Engineer: The target is ClpS, the bacterial adapter protein of the ATP-dependent Clp protease. Its sequence is: MSAQPWWRQYIGDVGEASRQSGDQVLERQEKKTKEPDQHQVVLLNDDYTTMEFVMDVLEHVFHKSPAEAYRIMLLVHTQGRGVCGVYTWEVAETKAAAVVAMAQQAGYPLRAVVEDV

The starting design is a 92-residue minibinder: GPDFSALRRKLSTPEIREALRELERVLSDPSASEEEKRRAAEKLAALLMEVLEKDPSEEARVFIRIVREAAENPDEVGEYLAAVAVFLSLPQ

Predicted starting complex, target first:
Amino acid sequence: MSAQPWWRQYIGDVGEASRQSGDQVLERQEKKTKEPDQHQVVLLNDDYTTMEFVMDVLEHVFHKSPAEAYRIMLLVHTQGRGVCGVYTWEVAETKAAAVVAMAQQAGYPLRAVVEDV
Amino acid sequence: GPDFSALRRKLSTPEIREALRELERVLSDPSASEEEKRRAAEKLAALLMEVLEKDPSEEARVFIRIVREAAENPDEVGEYLAAVAVFLSLPQ
Repeated sequence: MSAQPWWRQYIGDVGEASRQSGDQVLERQEKKTKEPDQHQVVLLNDDYTTMEFVMDVLEHVFHKSPAEAYRIMLLVHTQGRGVCGVYTWEVAETKAAAVVAMAQQAGYPLRAVVEDV
Repeated sequence: GPDFSALRRKLSTPEIREALRELERVLSDPSASEEEKRRAAEKLAALLMEVLEKDPSEEARVFIRIVREAAENPDEVGEYLAAVAVFLSLPQ
């Protein structure tokens, strides 16, 4: 059986546990003004941007692990686009702008767009 | 652009597929020891590196990084091997 789902269960479990322990969330949360994350940042494929540059963007702008960055980079190449994360509007726009700025500095035409979820 | 088909063909040996299947079995077994998981992961990594180090392509270089990161972060080996499995499952 070459079903894709066998590996997904490991990622899901890690994500929930990592969220609970990774941030050192203060137990005395006094306010919870939590805006929903409603905007995704998407990288678009092109024929000129290198794989290494896409990996660098995903790791440094979106704080993806190398393995997660690699999976997203594969989606960009195979499907034409890959979702980098879901954020508030202001954060999504800031990250998209950072991608474009990094790409321009390095001489690549890589594009990032913000979409409503 | 990248040519994933050529690299995937080089990595699709019976030995690598068997090692990936064994690691999948061990990771899916709640009674498997950490030592069993480590041995399975190391065997797969060694087989992959033997092929990858001979391939000068960007695709191989980036994949080598993934294999090395898995070896350096054993608590995250499942995440890195999911990336390997996704890559090897692409259409031929």

How does it sit on the target?

Analyst: Nothing here comes from an experiment: the structures and all effects on binding are a model's predictions. The binder lies against a mostly helical face of ClpS. Its P2 and F4 rest on target M51 and H77, with F4 also reaching L74. From its fourth helix, V62, F63 and I66 gather around target Y70, while R61 and R65 form salt bridges with target E52 and E59. Its fifth helix sets A83 against target A67, and F87 against target Y70 and L74.

Engineer: With that as the reference, what does E to P at position 58 do?

Analyst: The design ranks worse. Binder E58, in the fourth helix, lies against target T50 and M51 and hydrogen-bonds to the backbone of M51 and E52. Proline only grazes M51. Losing those bonds may be the cost in this setting, despite new contacts from binder F4 to target M73 and binder A85 to target W7.

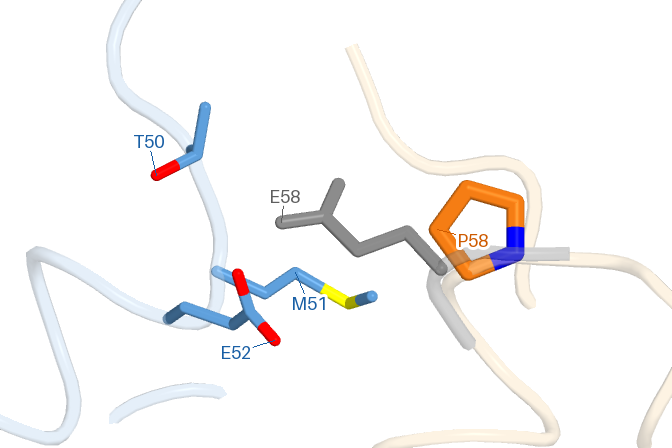
E to P at position 58 near target T50, M51 and E52, with the old side chain gray, the new one orange and target residues blue. In every panel, a dashed line is a polar contact in that particular model; only those that persist from model to model count as bonds in the text.

Engineer: What about F to Y at position 4?

Analyst: Predicted affinity falls sharply. In the reference, this first-helix ring sits among target M51, L74 and H77. The variant cannot be placed reliably, so it is only an inference that this largely nonpolar patch accommodates the added hydroxyl poorly.

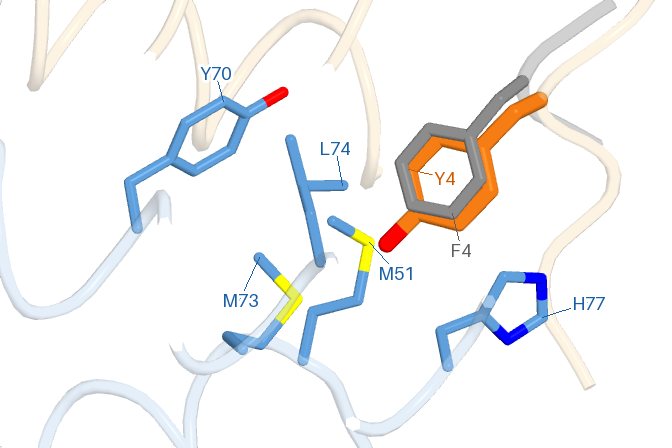
F to Y at position 4, with target M51, Y70, M73, L74 and H77.

Engineer: And F to W at position 63, together with E to R at position 79?

Analyst: That pair ranks far worse. Binder F63 leans on target Y70, and binder E79 hydrogen-bonds to target S65. Arginine might seem suited to the nearby target E68, but no dependable binding geometry emerges. Either the larger ring or a disturbed hydrogen bond could be responsible.

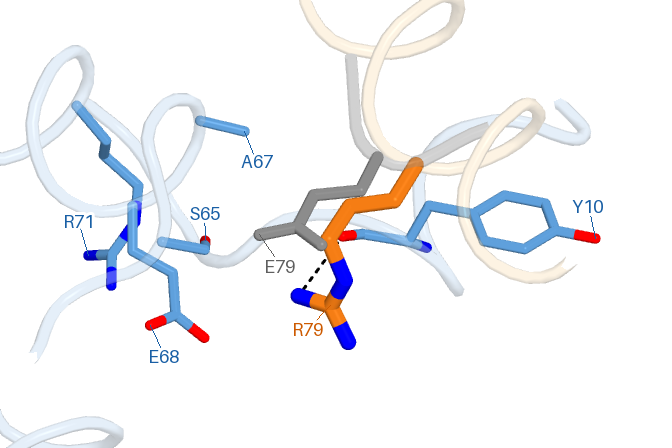
E to R at position 79, with target S65, A67, E68 and R71.

Engineer: How does F to W at position 4 fare?

Analyst: It is predicted to impair binding severely, and the binder's placement is uncertain. Tryptophan and tyrosine are both larger than phenylalanine and both add a polar group, which suggests that the site between target M51, L74 and H77 prefers a plain ring.

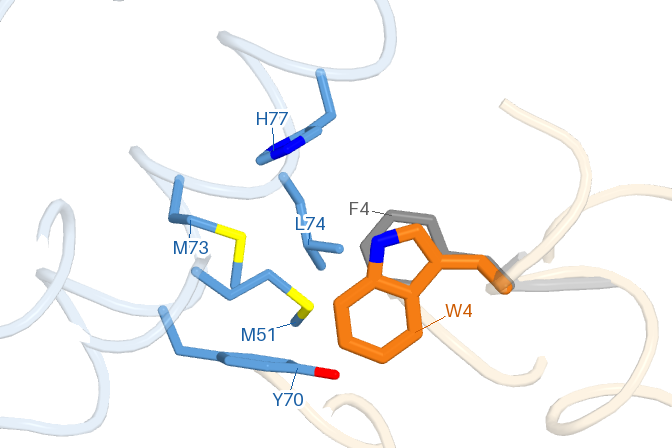
F to W at position 4, with target M51, L74 and H77.

Engineer: Suppose we combine F to Y at position 63 with V to I at position 86.

Analyst: Predicted affinity is much lower. The replacements add a hydroxyl to the ring facing target Y70 and enlarge a fifth-helix residue that only brushes target R71 and L74. Crowding is possible, but without a trustworthy structure or separate variants, neither can be singled out.

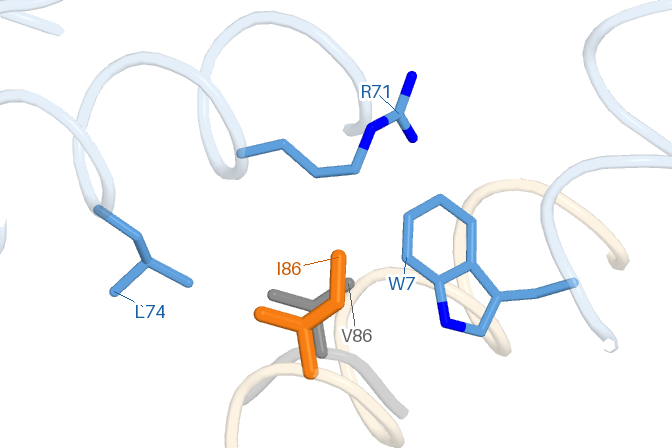
V to I at position 86, with target W7, R71 and L74.

Engineer: What happens with L to F at position 90?

Analyst: It ranks worse, so the starting design remains the reference. Binder L90 sits in a loop, just within reach of target T78. Where the phenylalanine would settle is unclear, and that slight original contact does not explain the loss.

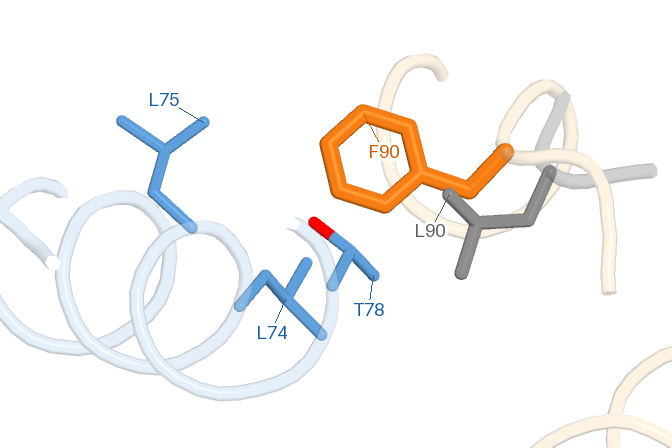
L to F at position 90, with target L74, L75 and T78.

Engineer: How about P to H at position 2 and A to Q at position 82?

Analyst: This design ranks better and becomes the reference. In the binder's opening loop, H2 keeps proline's contact with target M51, adds T50 and hydrogen-bonds to the backbone of T49. Its own backbone bonds to target H77. Binder position 82 only skims target R71, before and after. The new bonds are a plausible explanation, though the two replacements are not separated.

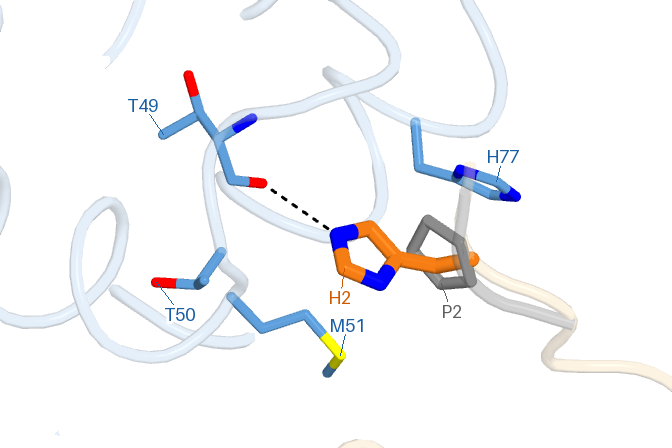
P to H at position 2, with target T49, T50, M51 and H77.

Engineer: From there, take E to P at position 58, F to Q at position 63 and E to R at position 69.

Analyst: Together they are predicted to be very harmful, and the complex has no reliable arrangement. All three alter the fourth helix, removing the side chain that bonds to the backbone of target M51 and E52, taking a ring away from target Y70, and reversing a charge beside target P66. Any of these could contribute.

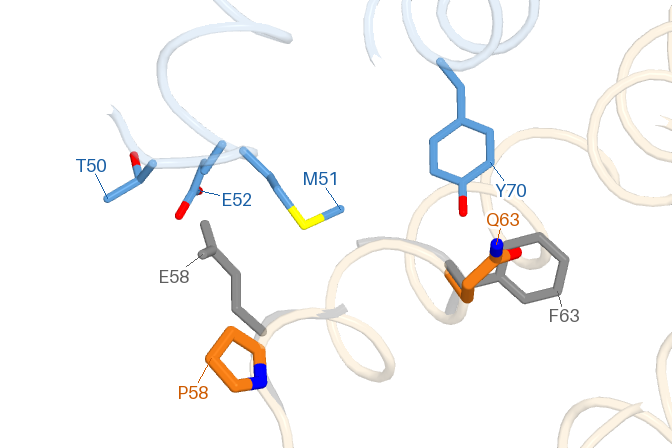
E to P at position 58 and F to Q at position 63, with target T50, M51, E52 and Y70.

Engineer: What of H to P at position 2, I to L at position 64 and I to V at position 66?

Analyst: Predicted affinity rises, making this the reference, with Q82 retained. Binder P2 gives up the histidine's hydrogen bonds, and position 64 has no lasting target contact either way. The smaller V66 keeps target P66 and Y70 and adds A67, which binder E79 and Y80 leave. Binder V62 gains target M55, and V86 settles against target L74. Valine may let the helices seat differently, but this design alone cannot assign the credit.

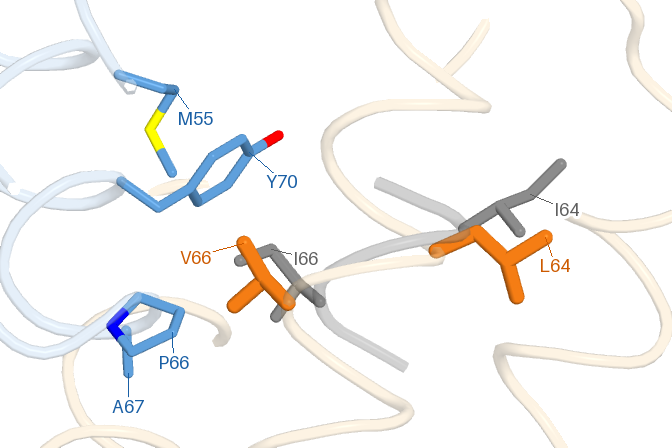
I to V at position 66 and I to L at position 64, with target M55, P66, A67 and Y70.

Engineer: What does E to P at position 58 do on this reference?

Analyst: Here it is predicted to be helpful, and it is carried forward. The hydrogen bonds to the backbone of target M51 and E52 go, but so does a negative charge close to E52. Proline touches both only lightly. Binder F4 gains target M73, while V62 loses target M55. Proline often suits the start of a helix, yet the same replacement ranks worse in the starting design. Its effect apparently depends on the changes at binder positions 64, 66 or 82, in a way the contacts do not resolve.

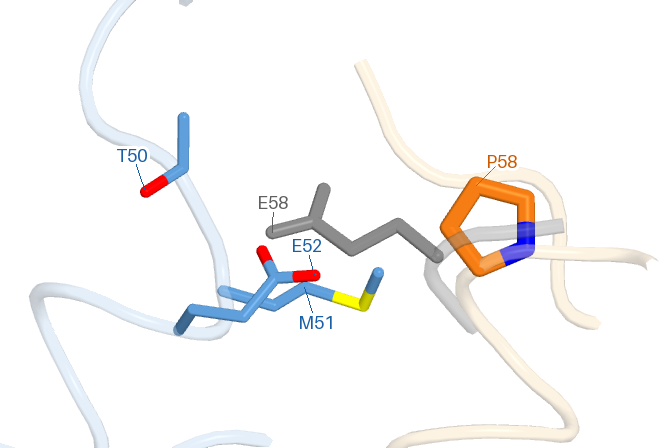
E to P at position 58, with target T50, M51 and E52.

Engineer: And E to K at position 69?

Analyst: The design ranks far worse. Binder E69 lies near target E59, so a positive charge looks attractive, but lysine merely keeps the contact with target P66 and forms no salt bridge. Binder E76 loses target S65 and V86 loses target L74, while V62 regains target M55 and R65 pairs with target D56. That may reflect an unfavorable shift, though the contacts do not clearly account for so large a drop.

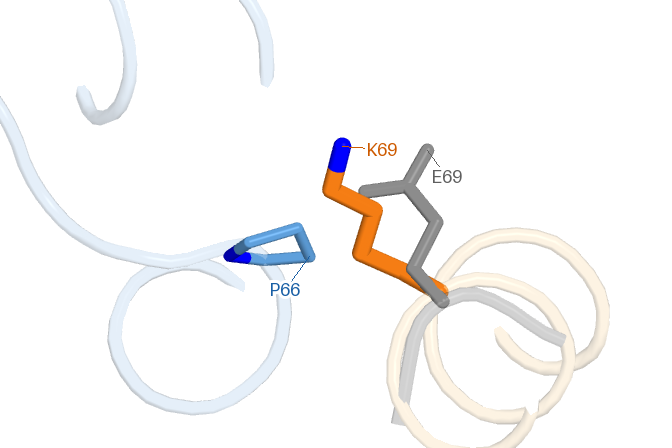
E to K at position 69, with target P66.

Engineer: Consider P to L at position 2, F to L at position 63 and E to R at position 69.

Analyst: Predicted affinity falls steeply, with no well-defined complex to inspect. Leucine remains nonpolar, but lacks proline's rigidity beside target M51 and H77 and phenylalanine's flat face beside target Y70. Those losses or the charge reversal could each matter.

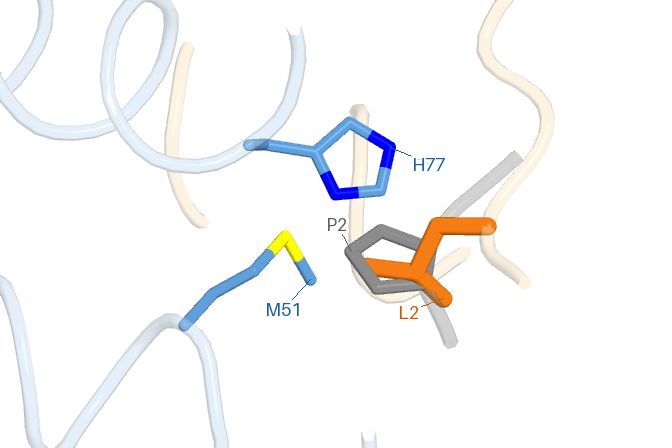
P to L at position 2, with target M51 and H77.

Engineer: What about P to E at position 58, F to M at position 63 and V to A at position 77?

Analyst: This combination is predicted to impair binding greatly. Binder E58 recovers its bonds to the target backbone, along with the like charge near target E52. M63 still meets target Y70, and binder position 77 stays without a stable contact. Among other shifts, binder F4 loses target M73 and E76 loses target S65. Methionine may be a poor substitute for a ring, but the design also undoes the helpful proline.

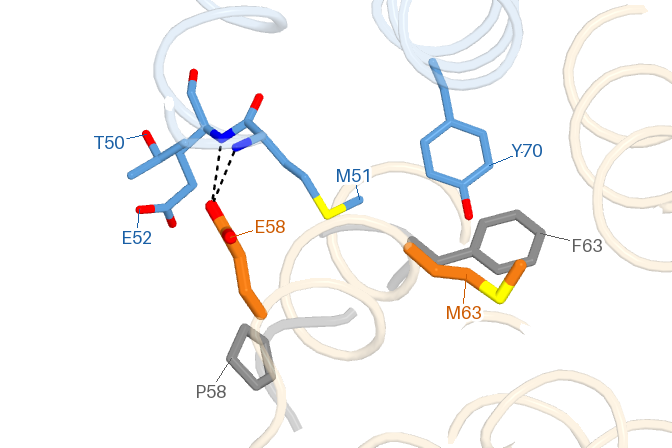
P to E at position 58 and F to M at position 63, with target T50, M51, E52 and Y70.

Engineer: And F to M at position 63 with V to I at position 66 and E to R at position 69?

Analyst: It ranks far worse than the reference. Binder M63 hardly reaches target Y70, and I66 lacks valine's contact with target A67. Binder R69 does form a salt bridge with target E59, but any benefit seems outweighed, perhaps by poorer packing around Y70.

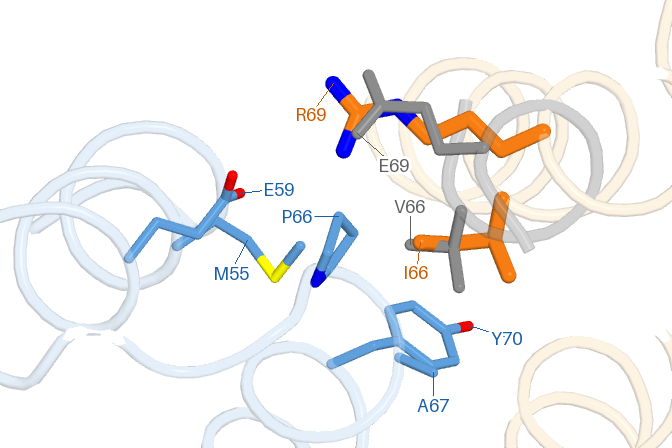
V to I at position 66 and E to R at position 69, with target E59, P66, A67 and Y70.

Engineer: What does V to I at position 66 do alone?

Analyst: Predicted affinity is far lower. Isoleucine touches the same target residues as valine, P66, A67 and Y70, while binder E76 loses target S65 and E69 moves away from target E59. This isolates a preference for valine in the reference. The extra carbon may nudge the helix out of position even though its partners stay the same.

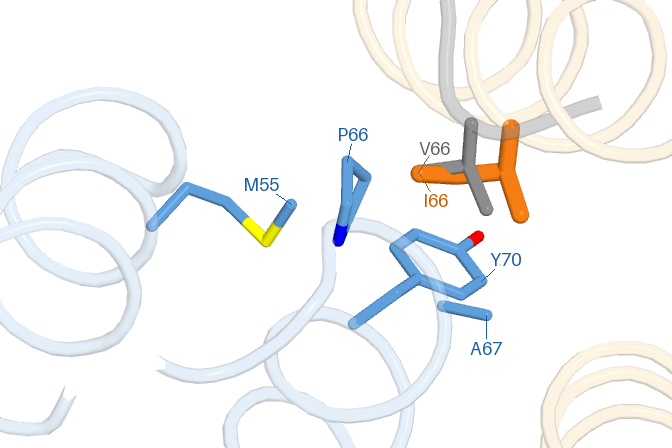
V to I at position 66, with target M55, P66, A67 and Y70.

Engineer: How do L to R at position 20, F to M at position 63 and V to E at position 86 fare?

Analyst: They are predicted to be strongly harmful as a set. Binder position 20, in the second helix, makes no persistent target contact either way, and M63 still touches target Y70. Binder E86 trades valine's packing against target R71 and L74 for a salt bridge with R71. Binder F4 also loses target L74, and V66 loses target P66 and A67. The lost nonpolar contact may outweigh the new charge pair, and R20 could also disturb the binder's fold.

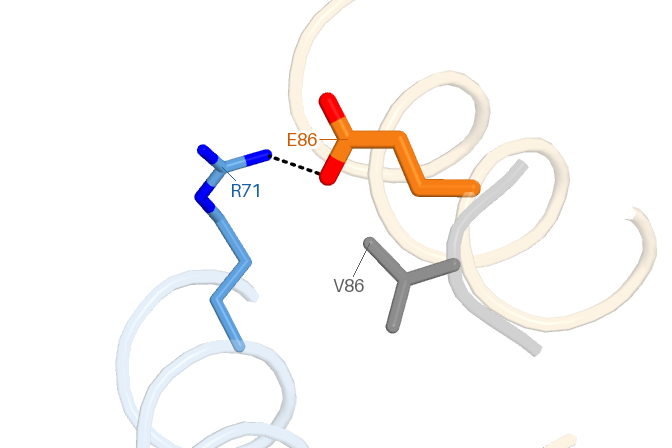
V to E at position 86, with target R71.

Engineer: Which design is best overall?

Analyst: The reference, which ranks far better than the start. It carries E to P at position 58, I to L at position 64, I to V at position 66 and A to Q at position 82, and its interface is predicted with confidence. Its sequence is: GPDFSALRRKLSTPEIREALRELERVLSDPSASEEEKRRAAEKLAALLMEVLEKDPSPEARVFLRVVREAAENPDEVGEYLQAVAVFLSLPQ

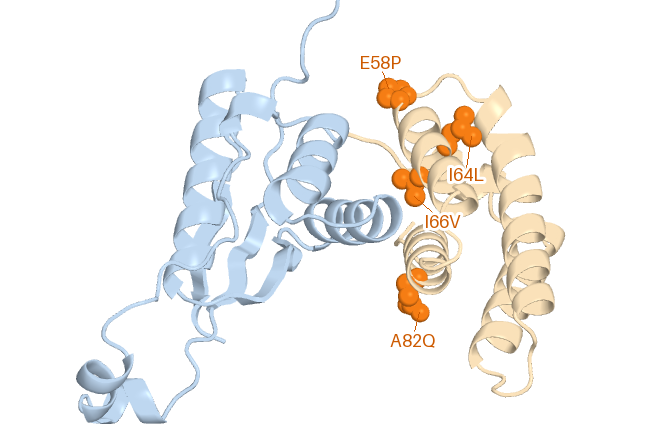
The whole final complex, with the target pale blue, the binder pale orange and the side chains that differ from the start as orange spheres.

Engineer: So what does this target want from a binder?

Analyst: The predictions favor closely sized nonpolar side chains. Binder F4 covers target M51, M73, L74 and H77, while binder V62, F63, V66 and F87 surround target Y70, and V86 lies against target R71 and L74. Polar contacts accompany them, from binder R65 to target E59 and binder E79 to target S65.

Single replacements support phenylalanine at binder position 4, valine at 66, glutamate over lysine at 69 and leucine over phenylalanine at 90. Proline at 58 is favored only in the background with L64, V66 and Q82. Every design that replaces F63 ranks far worse, though always alongside other changes. The predictions argue against enlarging side chains at 4 and 66, and against changing a charge just because a partner is nearby: the designs that gain salt bridges at 69 or 86 also lose packing, and their predicted affinity is much lower.